Side-chain replacements in an antibody Fv directed at LytR

A surface crowded with carboxylates poses a chemical problem: a binder must compensate for the water it strips from charged groups while also fitting the nonpolar side chains between them. The site considered here, on the response regulatory domain of the Staphylococcus aureus transcriptional regulatory protein LytR, was such a surface.

Target sequence: KALIIDDEPLARNELTYLLNEIGGFEEINEAENVKETLEALLINQYDIIFLDVNLMDENGIELGAKIQKMKEPPAIIFATAHDQYAVQAFELNATDYILKPFGQKRIEQAVNKVR

Starting Fv: VH: EVQLVESGGGLVQPGGSLRLSCAASGFDIRLFQMNWVRQAPGKGLEWVGEIYQGNNTPTTHYAESVKGRFTISRDDSKNSLYLQMNSLKTEDTAVYYCARLRDIFPGKFRGDDAIGPWGQGTTVTVSS VL: DIVMTQTPLSLSVTPGQPASISCKSSQSLLSSYGLTLLNWVLQKPGQSPQRLIYEASKRLSGVPDRFSGSGSGTDFTLKISRVEAEDVGVYYCMQDRKRPTFGQGTKLEIK

Here is the predicted structure of the unmutated complex.
């Protein structure tokens, strides 16, 4: 079960397409902002989340830090257009940090780290 | 030939419910992101929500003004899109359009392929 | 949400003269993929909306070349080089970089 957190429809659509091509996901949910992310996390337990650093009103690194404090945190893969936050992502124990535009092989490599 | 036709509008009391339909022809709605857009009398356009094929179930998103009250769904066997409107308010009075805005596959963001027709609209009036 | 602000809100033009409509967005419309996701939509009297311009400057098939779009970032302009009677209606800018939002509309009338 995966959650995609990104406020750009094009990015969510592309990532969903690539995850479907890779396979192995029962359910892929989406959130566009912090509020929707927190609502989704209250309802579901996710194995993996894909988190954009540039969300509308909040830095995704900060949201990632909050998620890592959960009792059973999901694996976090940052999926973003910016490369300047890679160090911060690894300091949070993120599973991976992937740059847009996405490539299928690169996404698969990141997903395989969770398996 | 790509075409969208809305129906199901009407007069309803505040607090009531109404279900709109949008019949698509000339394309498979499963392959596209579909939208509802509304226009209050004498006002501009307002996006209401979207639906597209996600993983195993359709994915939906809603404008904040309708979240929790409106539900978008589709019937793939009828190639049709629906808008279930509950707890209606006078502010929901509008002409409702269905529209194809963009391709959900990596279709390279092409205008004519990503921007489909709008339907002719169906009118919803919420009044005591 | 990204707020779209149009000026003017109403425009009265003599046939054959140019018209210009400005649209400003509260955030950049340059997507993570390098596309500028700004559209121009025309709603003629009694008709459903129809898109004229996508990606800030690209005309859809069948749109006359007297329509041109320009701009980047947060500032955009639609120009009609020679207004014709069939151009009357309300023009909206619309962004789809994020959740779609529309400008207030600019009503174009013929003098």

Every structure and binding effect described here was predicted by computation, and none was measured. Binder residues are marked HC (heavy chain) or LC (light chain), unmarked residues belong to the target, and numbering is sequential along each chain. Each mutant was made from, and compared with, the parent sequence, meaning the best design up to that point. Replacements were carried forward only where stated.

Grafting HC Q53R onto the parent sequence loosened its predicted grip. In CDR-H2, the glutamine had made no steady contact, whereas the arginine lay against Tyr17 and hydrogen-bonded to it. However, the salt bridge from HC Glu50 to Arg12 and the hydrogen bond from HC Tyr52 to Asn13 disappeared, which may have outweighed the gains.

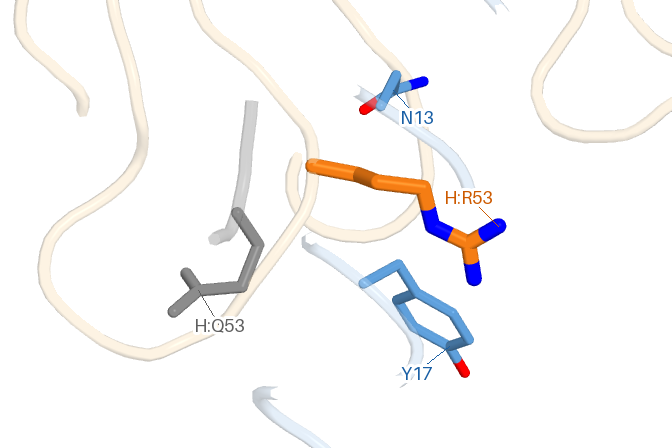
HC Q53R near target Asn13 and Tyr17, with the old binder overlaid on the new pose (old side chain gray, new orange, target residues blue). Only one of the repeated predictions is pictured each time, with dashes for its possible hydrogen bonds; only those that persist from model to model count as bonds in the text.

With HC G54T, LC R97N and LC K98H, the Fv was predicted to grip far worse. The HC Gly54 backbone had hydrogen-bonded to Asn20, while LC Arg97 and LC Lys98 in CDR-L3 had formed salt bridges with Glu8 and Asp7. The mutant could not be placed reliably, so the cost of removing both positive charges was only a possible explanation.

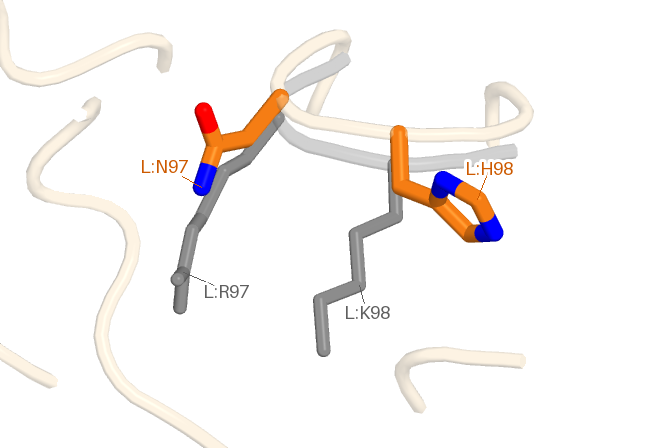
LC K98H and LC R97N, with the old binder overlaid on the new pose and no target residue near enough to draw.

When LC K98R was introduced, the modelled target was held about equally tightly. Arginine, like lysine, paired with Asp7 and rested against Met56, suggesting that either long, cationic side chain suited this spot.

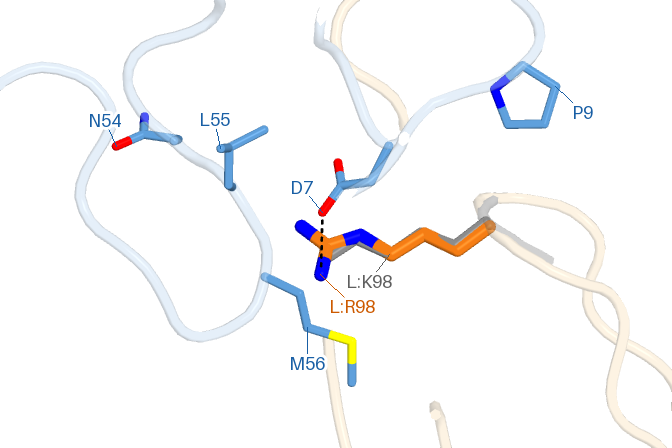
LC K98R with target Asp7, Pro9 and Met56.

Introduced together, HC I104N, LC S32N and LC R99Y severely compromised predicted affinity. HC Ile104 had only grazed Asn13, but LC Ser32 in CDR-L1 had hydrogen-bonded to Glu8 through both backbone and side chain, and LC Arg99 had paired with Glu32 and Glu36. No dependable pose emerged, although disturbing these carboxylate partners was a plausible cause.

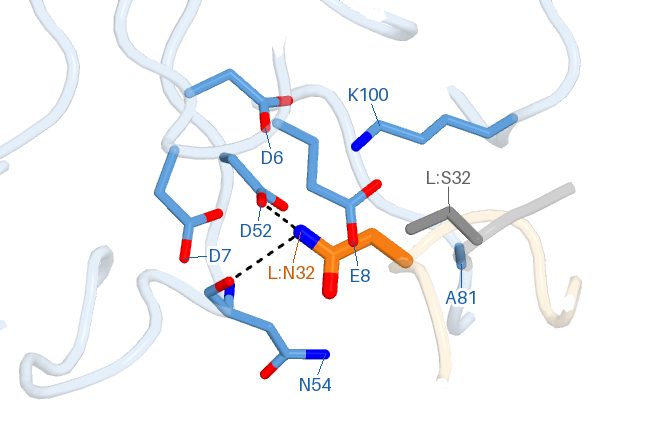
LC S32N with target Asp7, Glu8, Asp52 and Lys100.

Adding HC N56S, HC F109L and LC R97L weakened the computed grip. HC Asn56 had hydrogen-bonded to the Glu26 backbone and LC Arg97 had paired with Glu8, while HC Phe109 had lacked a steady partner. The new arrangement was uncertain, and the loss could not be assigned to any one replacement.

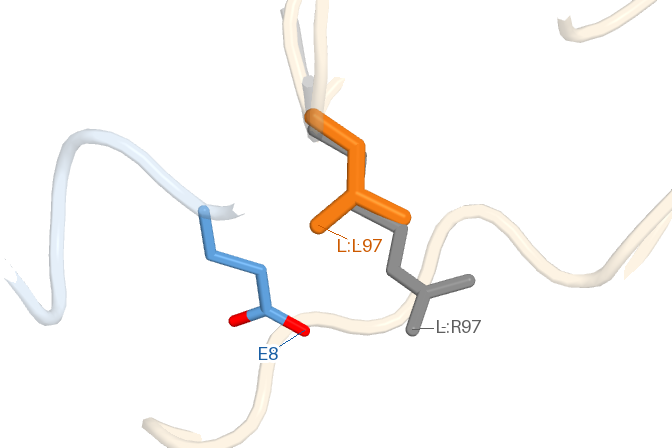
LC R97L beside target Glu8.

With HC E50W, HC Y52H and LC Y33V, predicted binding was far worse. HC Glu50 had paired with Arg12, and HC Tyr52 had hydrogen-bonded to Asn13 and Glu30. LC Tyr33 had covered a patch formed by Leu10, Ala11, Glu14 and Pro101. Valine may have been too short to span it, but the complex was too poorly defined to tell.

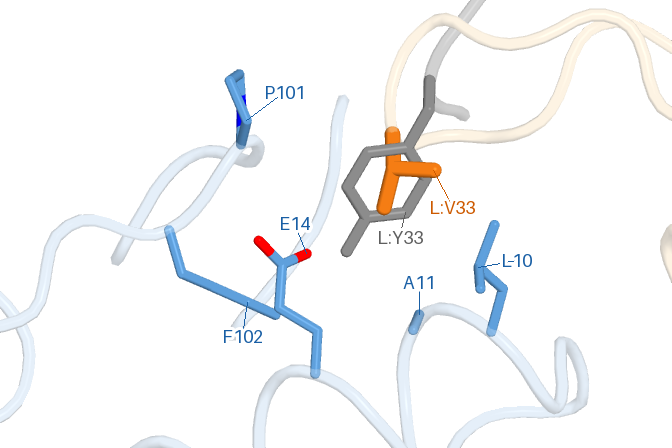
LC Y33V with target Leu10, Ala11, Glu14, Pro101 and Phe102.

When HC P106M, HC F109E and LC Y33N were combined, the expected hold was much weaker, and no trustworthy pose was found. HC Pro106 in CDR-H3 had rested against Tyr17. A small polar amide probably substituted poorly for LC Tyr33 on its largely nonpolar patch, and the acidic surface may have repelled the added glutamate.

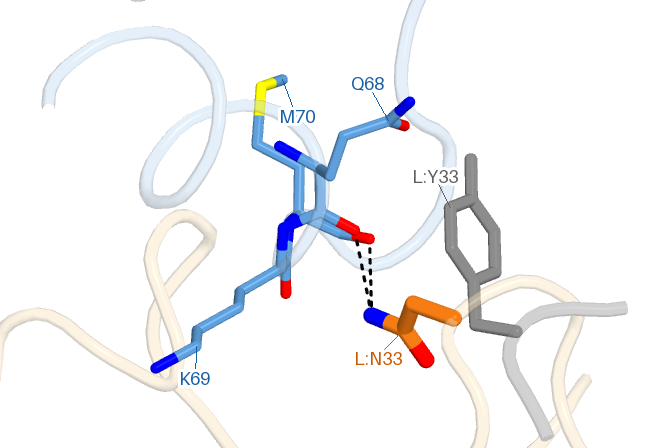
LC Y33N near target Gln68, Lys69 and Met70, with the old binder overlaid on the new pose.

Introduced as a pair, HC N55F and HC P106V lowered predicted affinity. Phenylalanine could not reproduce the side-chain hydrogen bond from HC Asn55 to Asn20, and valine lacked the rigid proline ring that had met Tyr17. Either might have mattered, but the mutant's contacts remained unresolved.

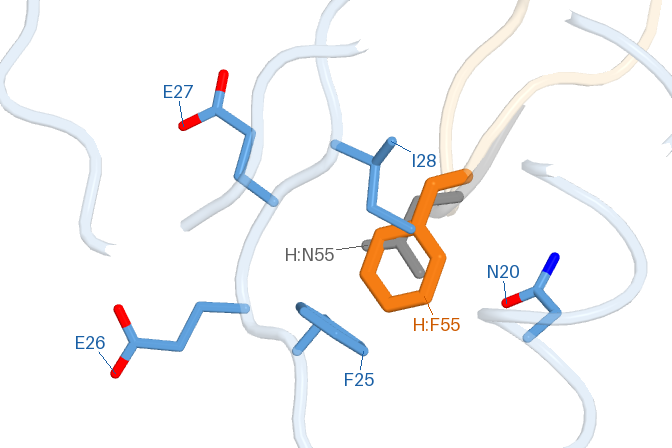
HC N55F with target Asn20, Glu27 and Ile28.

Grafting LC Y33M onto the parent sequence left its predicted grip essentially unchanged. Methionine gave up the hydrogen bond to Glu14 but covered the same patch and also reached Lys100 and Phe102. This wider contact may have offset the missing bond and others lost in CDR-H2. The aromatic ring thus appeared dispensable, although the parent sequence kept its tyrosine.

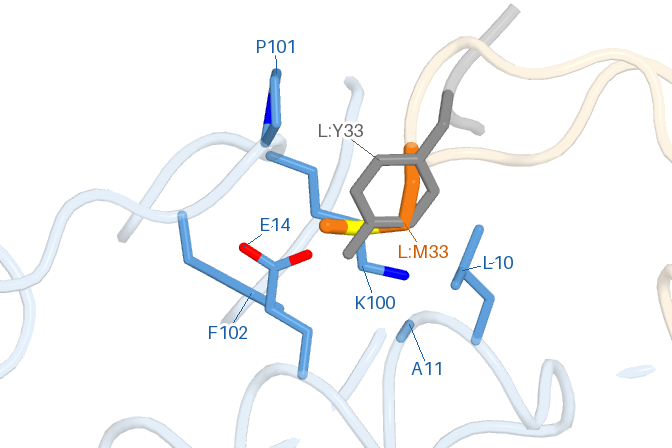
LC Y33M with target Leu10, Ala11, Glu14, Lys100, Pro101 and Phe102.

With HC E50K, LC S32D and LC R97Y, the modelled Fv gripped far worse and had no well-defined placement. In the parent geometry, the lysine would have faced Arg12 and the aspartate Glu8, turning favorable pairings into like-charge encounters. Such repulsion was a plausible cause, though the tyrosine also removed a salt bridge to Glu8.

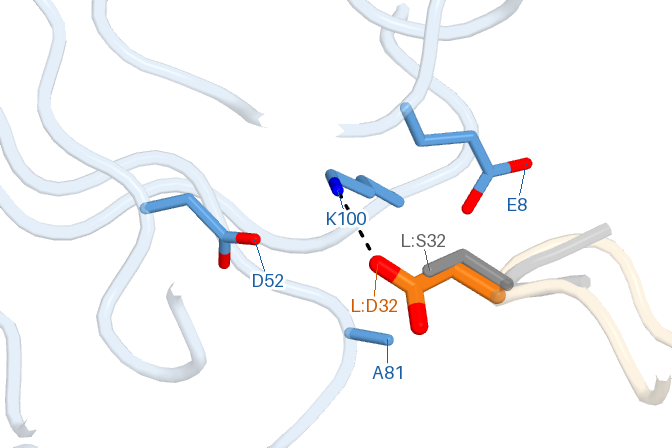
LC S32D with target Glu8, Asp52, Ala81 and Lys100.

When HC Q53R, HC I104Y and LC Y33M were combined, the target was predicted to be held more tightly. HC Arg53 now formed a salt bridge with Glu30 and a hydrogen bond to Asn13, HC Tyr104 reached Leu10 where isoleucine had only skimmed Asn13, and LC Met33 again covered the wider patch. HC Tyr52 shifted its hydrogen bonds to Arg12 and Glu32. Since the arginine alone had been unfavorable and the methionine neutral, the gain presumably arose from the new tyrosine or from the combination. All three replacements entered the parent sequence.

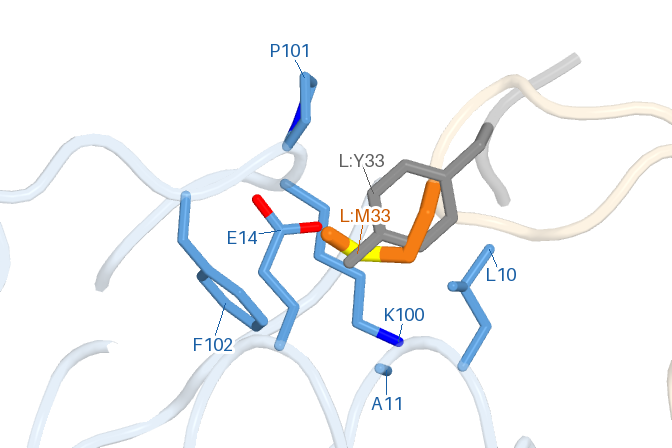
LC Y33M in the triple mutant, with target Leu10, Ala11, Glu14, Lys100, Pro101 and Phe102.

Introduced together, HC G107V and LC S32V sharply reduced computed affinity and left the pose uncertain. HC Gly107 had made no steady contact, whereas LC Ser32 had been hydrogen-bonding to Glu8 and Lys100. Valine offered no hydroxyl for those partners, and in place of glycine it may also have strained CDR-H3.

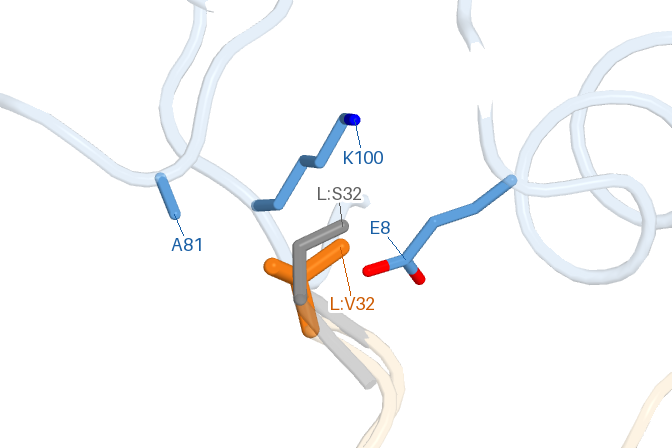
LC S32V with target Glu8, Ala81 and Lys100.

Adding HC P106V, LC M33I and LC R97L greatly loosened the predicted grip. LC Ile33 retained only Leu10 and Ala11 from the methionine's patch, suggesting that a shorter, branched chain could not span it. HC Val106 scarcely reached Tyr17, which HC Phe105 also ceased to contact, and LC Leu97 touched Glu8 without the former salt bridge.

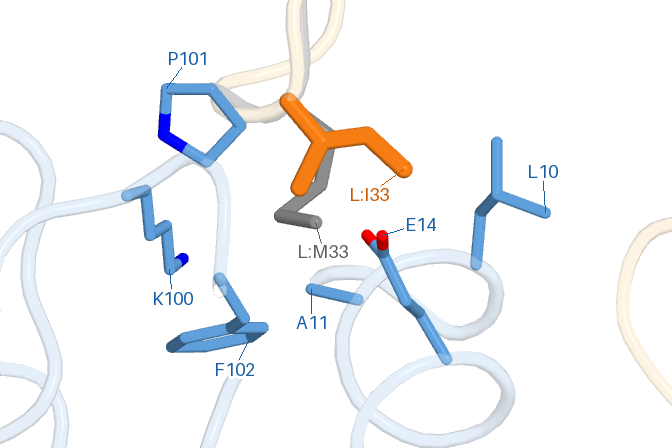
LC M33I with target Leu10, Ala11, Glu14, Lys100, Pro101 and Phe102.

With HC F105G, the Fv was predicted to grip better. The phenylalanine had lain against Asn13 and Tyr17; glycine instead hydrogen-bonded to Asn13 through its backbone. Neighboring HC Tyr104 gained contacts with Pro9 and Asn13 and a hydrogen bond to the Leu10 backbone. Removing the ring apparently let CDR-H3 settle more closely against the helix, and the replacement was carried forward.

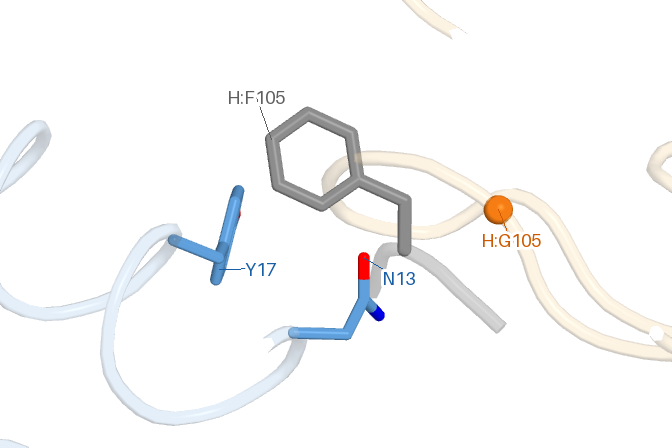
HC F105G with target Asn13 and Tyr17.

When HC G116N and LC R97L were combined, the modelled target was held more tightly. Neither residue at HC position 116 made steady contact, and LC Leu97 stayed against Glu8 without the arginine's salt bridge, so local contacts did not explain the gain. It may have reflected a rearrangement elsewhere: HC Tyr104 moved from Pro9 and Leu10 to Tyr17, HC Arg53 reached Thr16, and the HC Asp103 backbone hydrogen-bonded to Asn13. Both replacements joined the parent sequence, their separate contributions unknown.

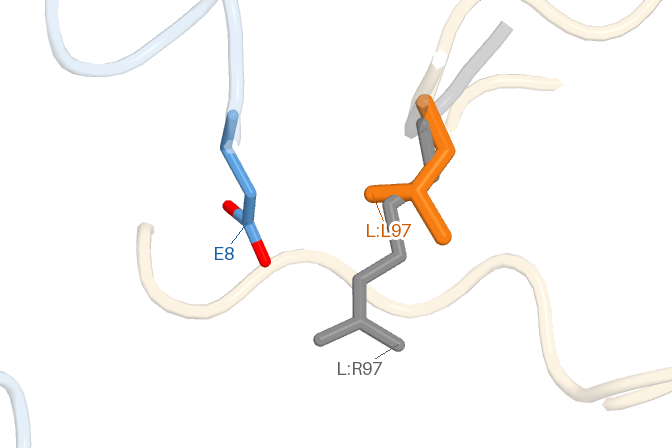
LC R97L in the double mutant, beside target Glu8.

Introduced alone, HC N56R roughly conserved predicted affinity and was not retained. The asparagine had only brushed Glu27, and arginine found no steady partner, although HC Asn55 gained a hydrogen bond to that glutamate. An unpaired positive charge seemed to offer little, even near an acidic surface.

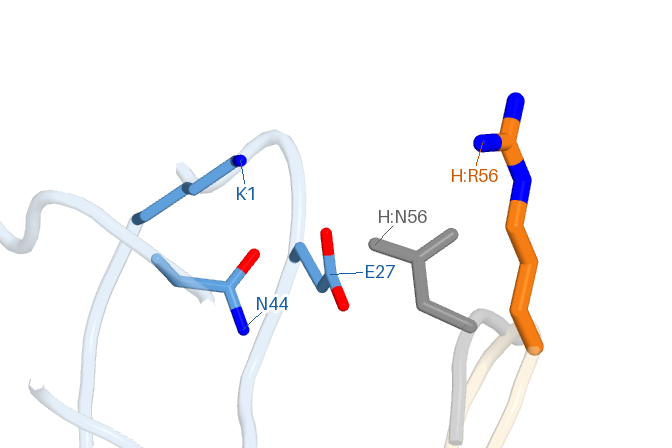
HC N56R with target Lys1, Glu27 and Asn44.

Grafting HC Y104W, HC F109L and LC K98R onto the parent sequence loosened its computed grip. HC Tyr104 had lain against Thr16 and Tyr17 and hydrogen-bonded to Asn20, whereas tryptophan made only glancing contacts. Leucine lost the contact between HC Phe109 and Tyr17. Because LC Arg98 kept the Asp7 salt bridge and had earlier been neutral, the HC replacements were the likelier cause.

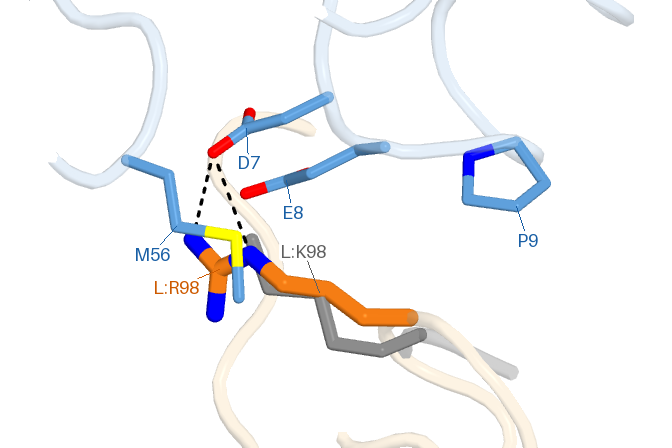
LC K98R with target Asp7, Glu8, Pro9 and Met56.

With HC T57V, LC S31Y and LC M33W, predicted binding was far worse. HC Thr57 had lacked steady contact and LC Ser31 had only skirted Glu8 and Leu10, while LC Met33 had spanned its patch. Two bulky aromatic groups may have crowded CDR-L1, but there was no reliable structure to confirm this.

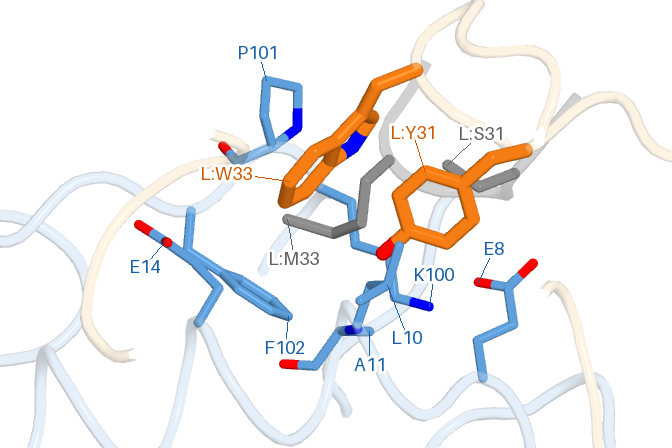
LC M33W and LC S31Y with target Glu8, Leu10, Glu14, Pro101 and Phe102.

When HC G105I was introduced, the expected hold was weaker. Isoleucine leaned against Tyr17, which glycine had hardly touched, but HC Arg53 lost its close fit against Asn13 and HC Tyr52 its fit against Glu30. As with phenylalanine, bulk here seemed to gain a local contact at the expense of the surrounding interface.

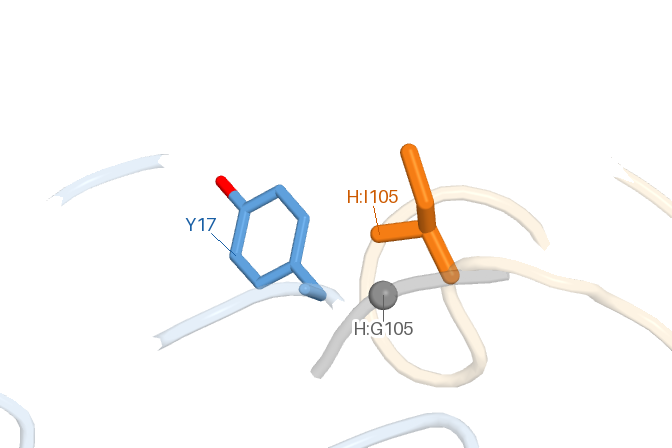
HC G105I beside target Tyr17.

The best design overall carried HC Q53R, I104Y, F105G and G116N together with LC Y33M and R97L. It was predicted to bind far better than the starting Fv, and its interface was modelled with moderate confidence.

Final Fv: VH: EVQLVESGGGLVQPGGSLRLSCAASGFDIRLFQMNWVRQAPGKGLEWVGEIYRGNNTPTTHYAESVKGRFTISRDDSKNSLYLQMNSLKTEDTAVYYCARLRDYGPGKFRGDDAINPWGQGTTVTVSS VL: DIVMTQTPLSLSVTPGQPASISCKSSQSLLSSMGLTLLNWVLQKPGQSPQRLIYEASKRLSGVPDRFSGSGSGTDFTLKISRVEAEDVGVYYCMQDLKRPTFGQGTKLEIK

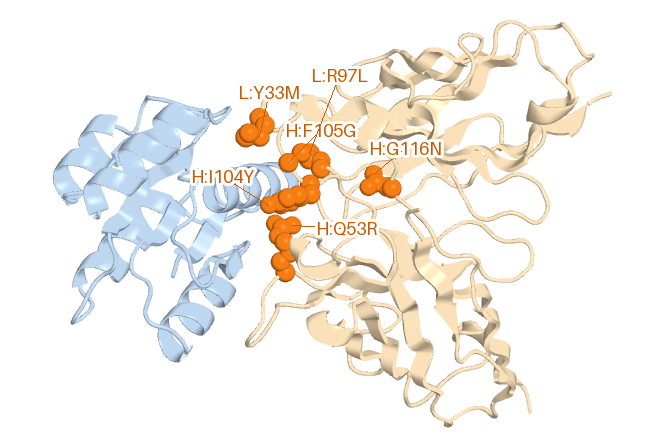
The whole final complex, with the target pale blue, the binder pale orange and side chains that differ from the start shown as orange spheres.

On the light chain, the predictions favored a side chain at LC 33 able to span the patch from Leu10 to Pro101, as methionine and tyrosine did, and a small hydroxyl-bearing residue at LC 32 for Glu8 and Lys100. Positive charges were retained at LC 98 (lysine, with arginine tolerated) facing Asp7 and at LC 99 facing Glu32, whereas LC 97 could accept leucine. On the heavy chain, they favored a polar network linking HC Tyr52, HC Arg53 and HC His61 to Arg12, Asn13, Glu30, Glu32 and Glu36. The rings of HC Tyr104, HC Pro106 and HC Phe109 gathered around Tyr17, with glycine preferred at HC 105.

The clearest feature to avoid was bulk at HC 105. The predictions also disfavored mutants that replaced LC Ser32 or HC Pro106, put short, branched or very large side chains at LC 33, or brought new like charges together, although these warnings rested on mutants with several replacements at once.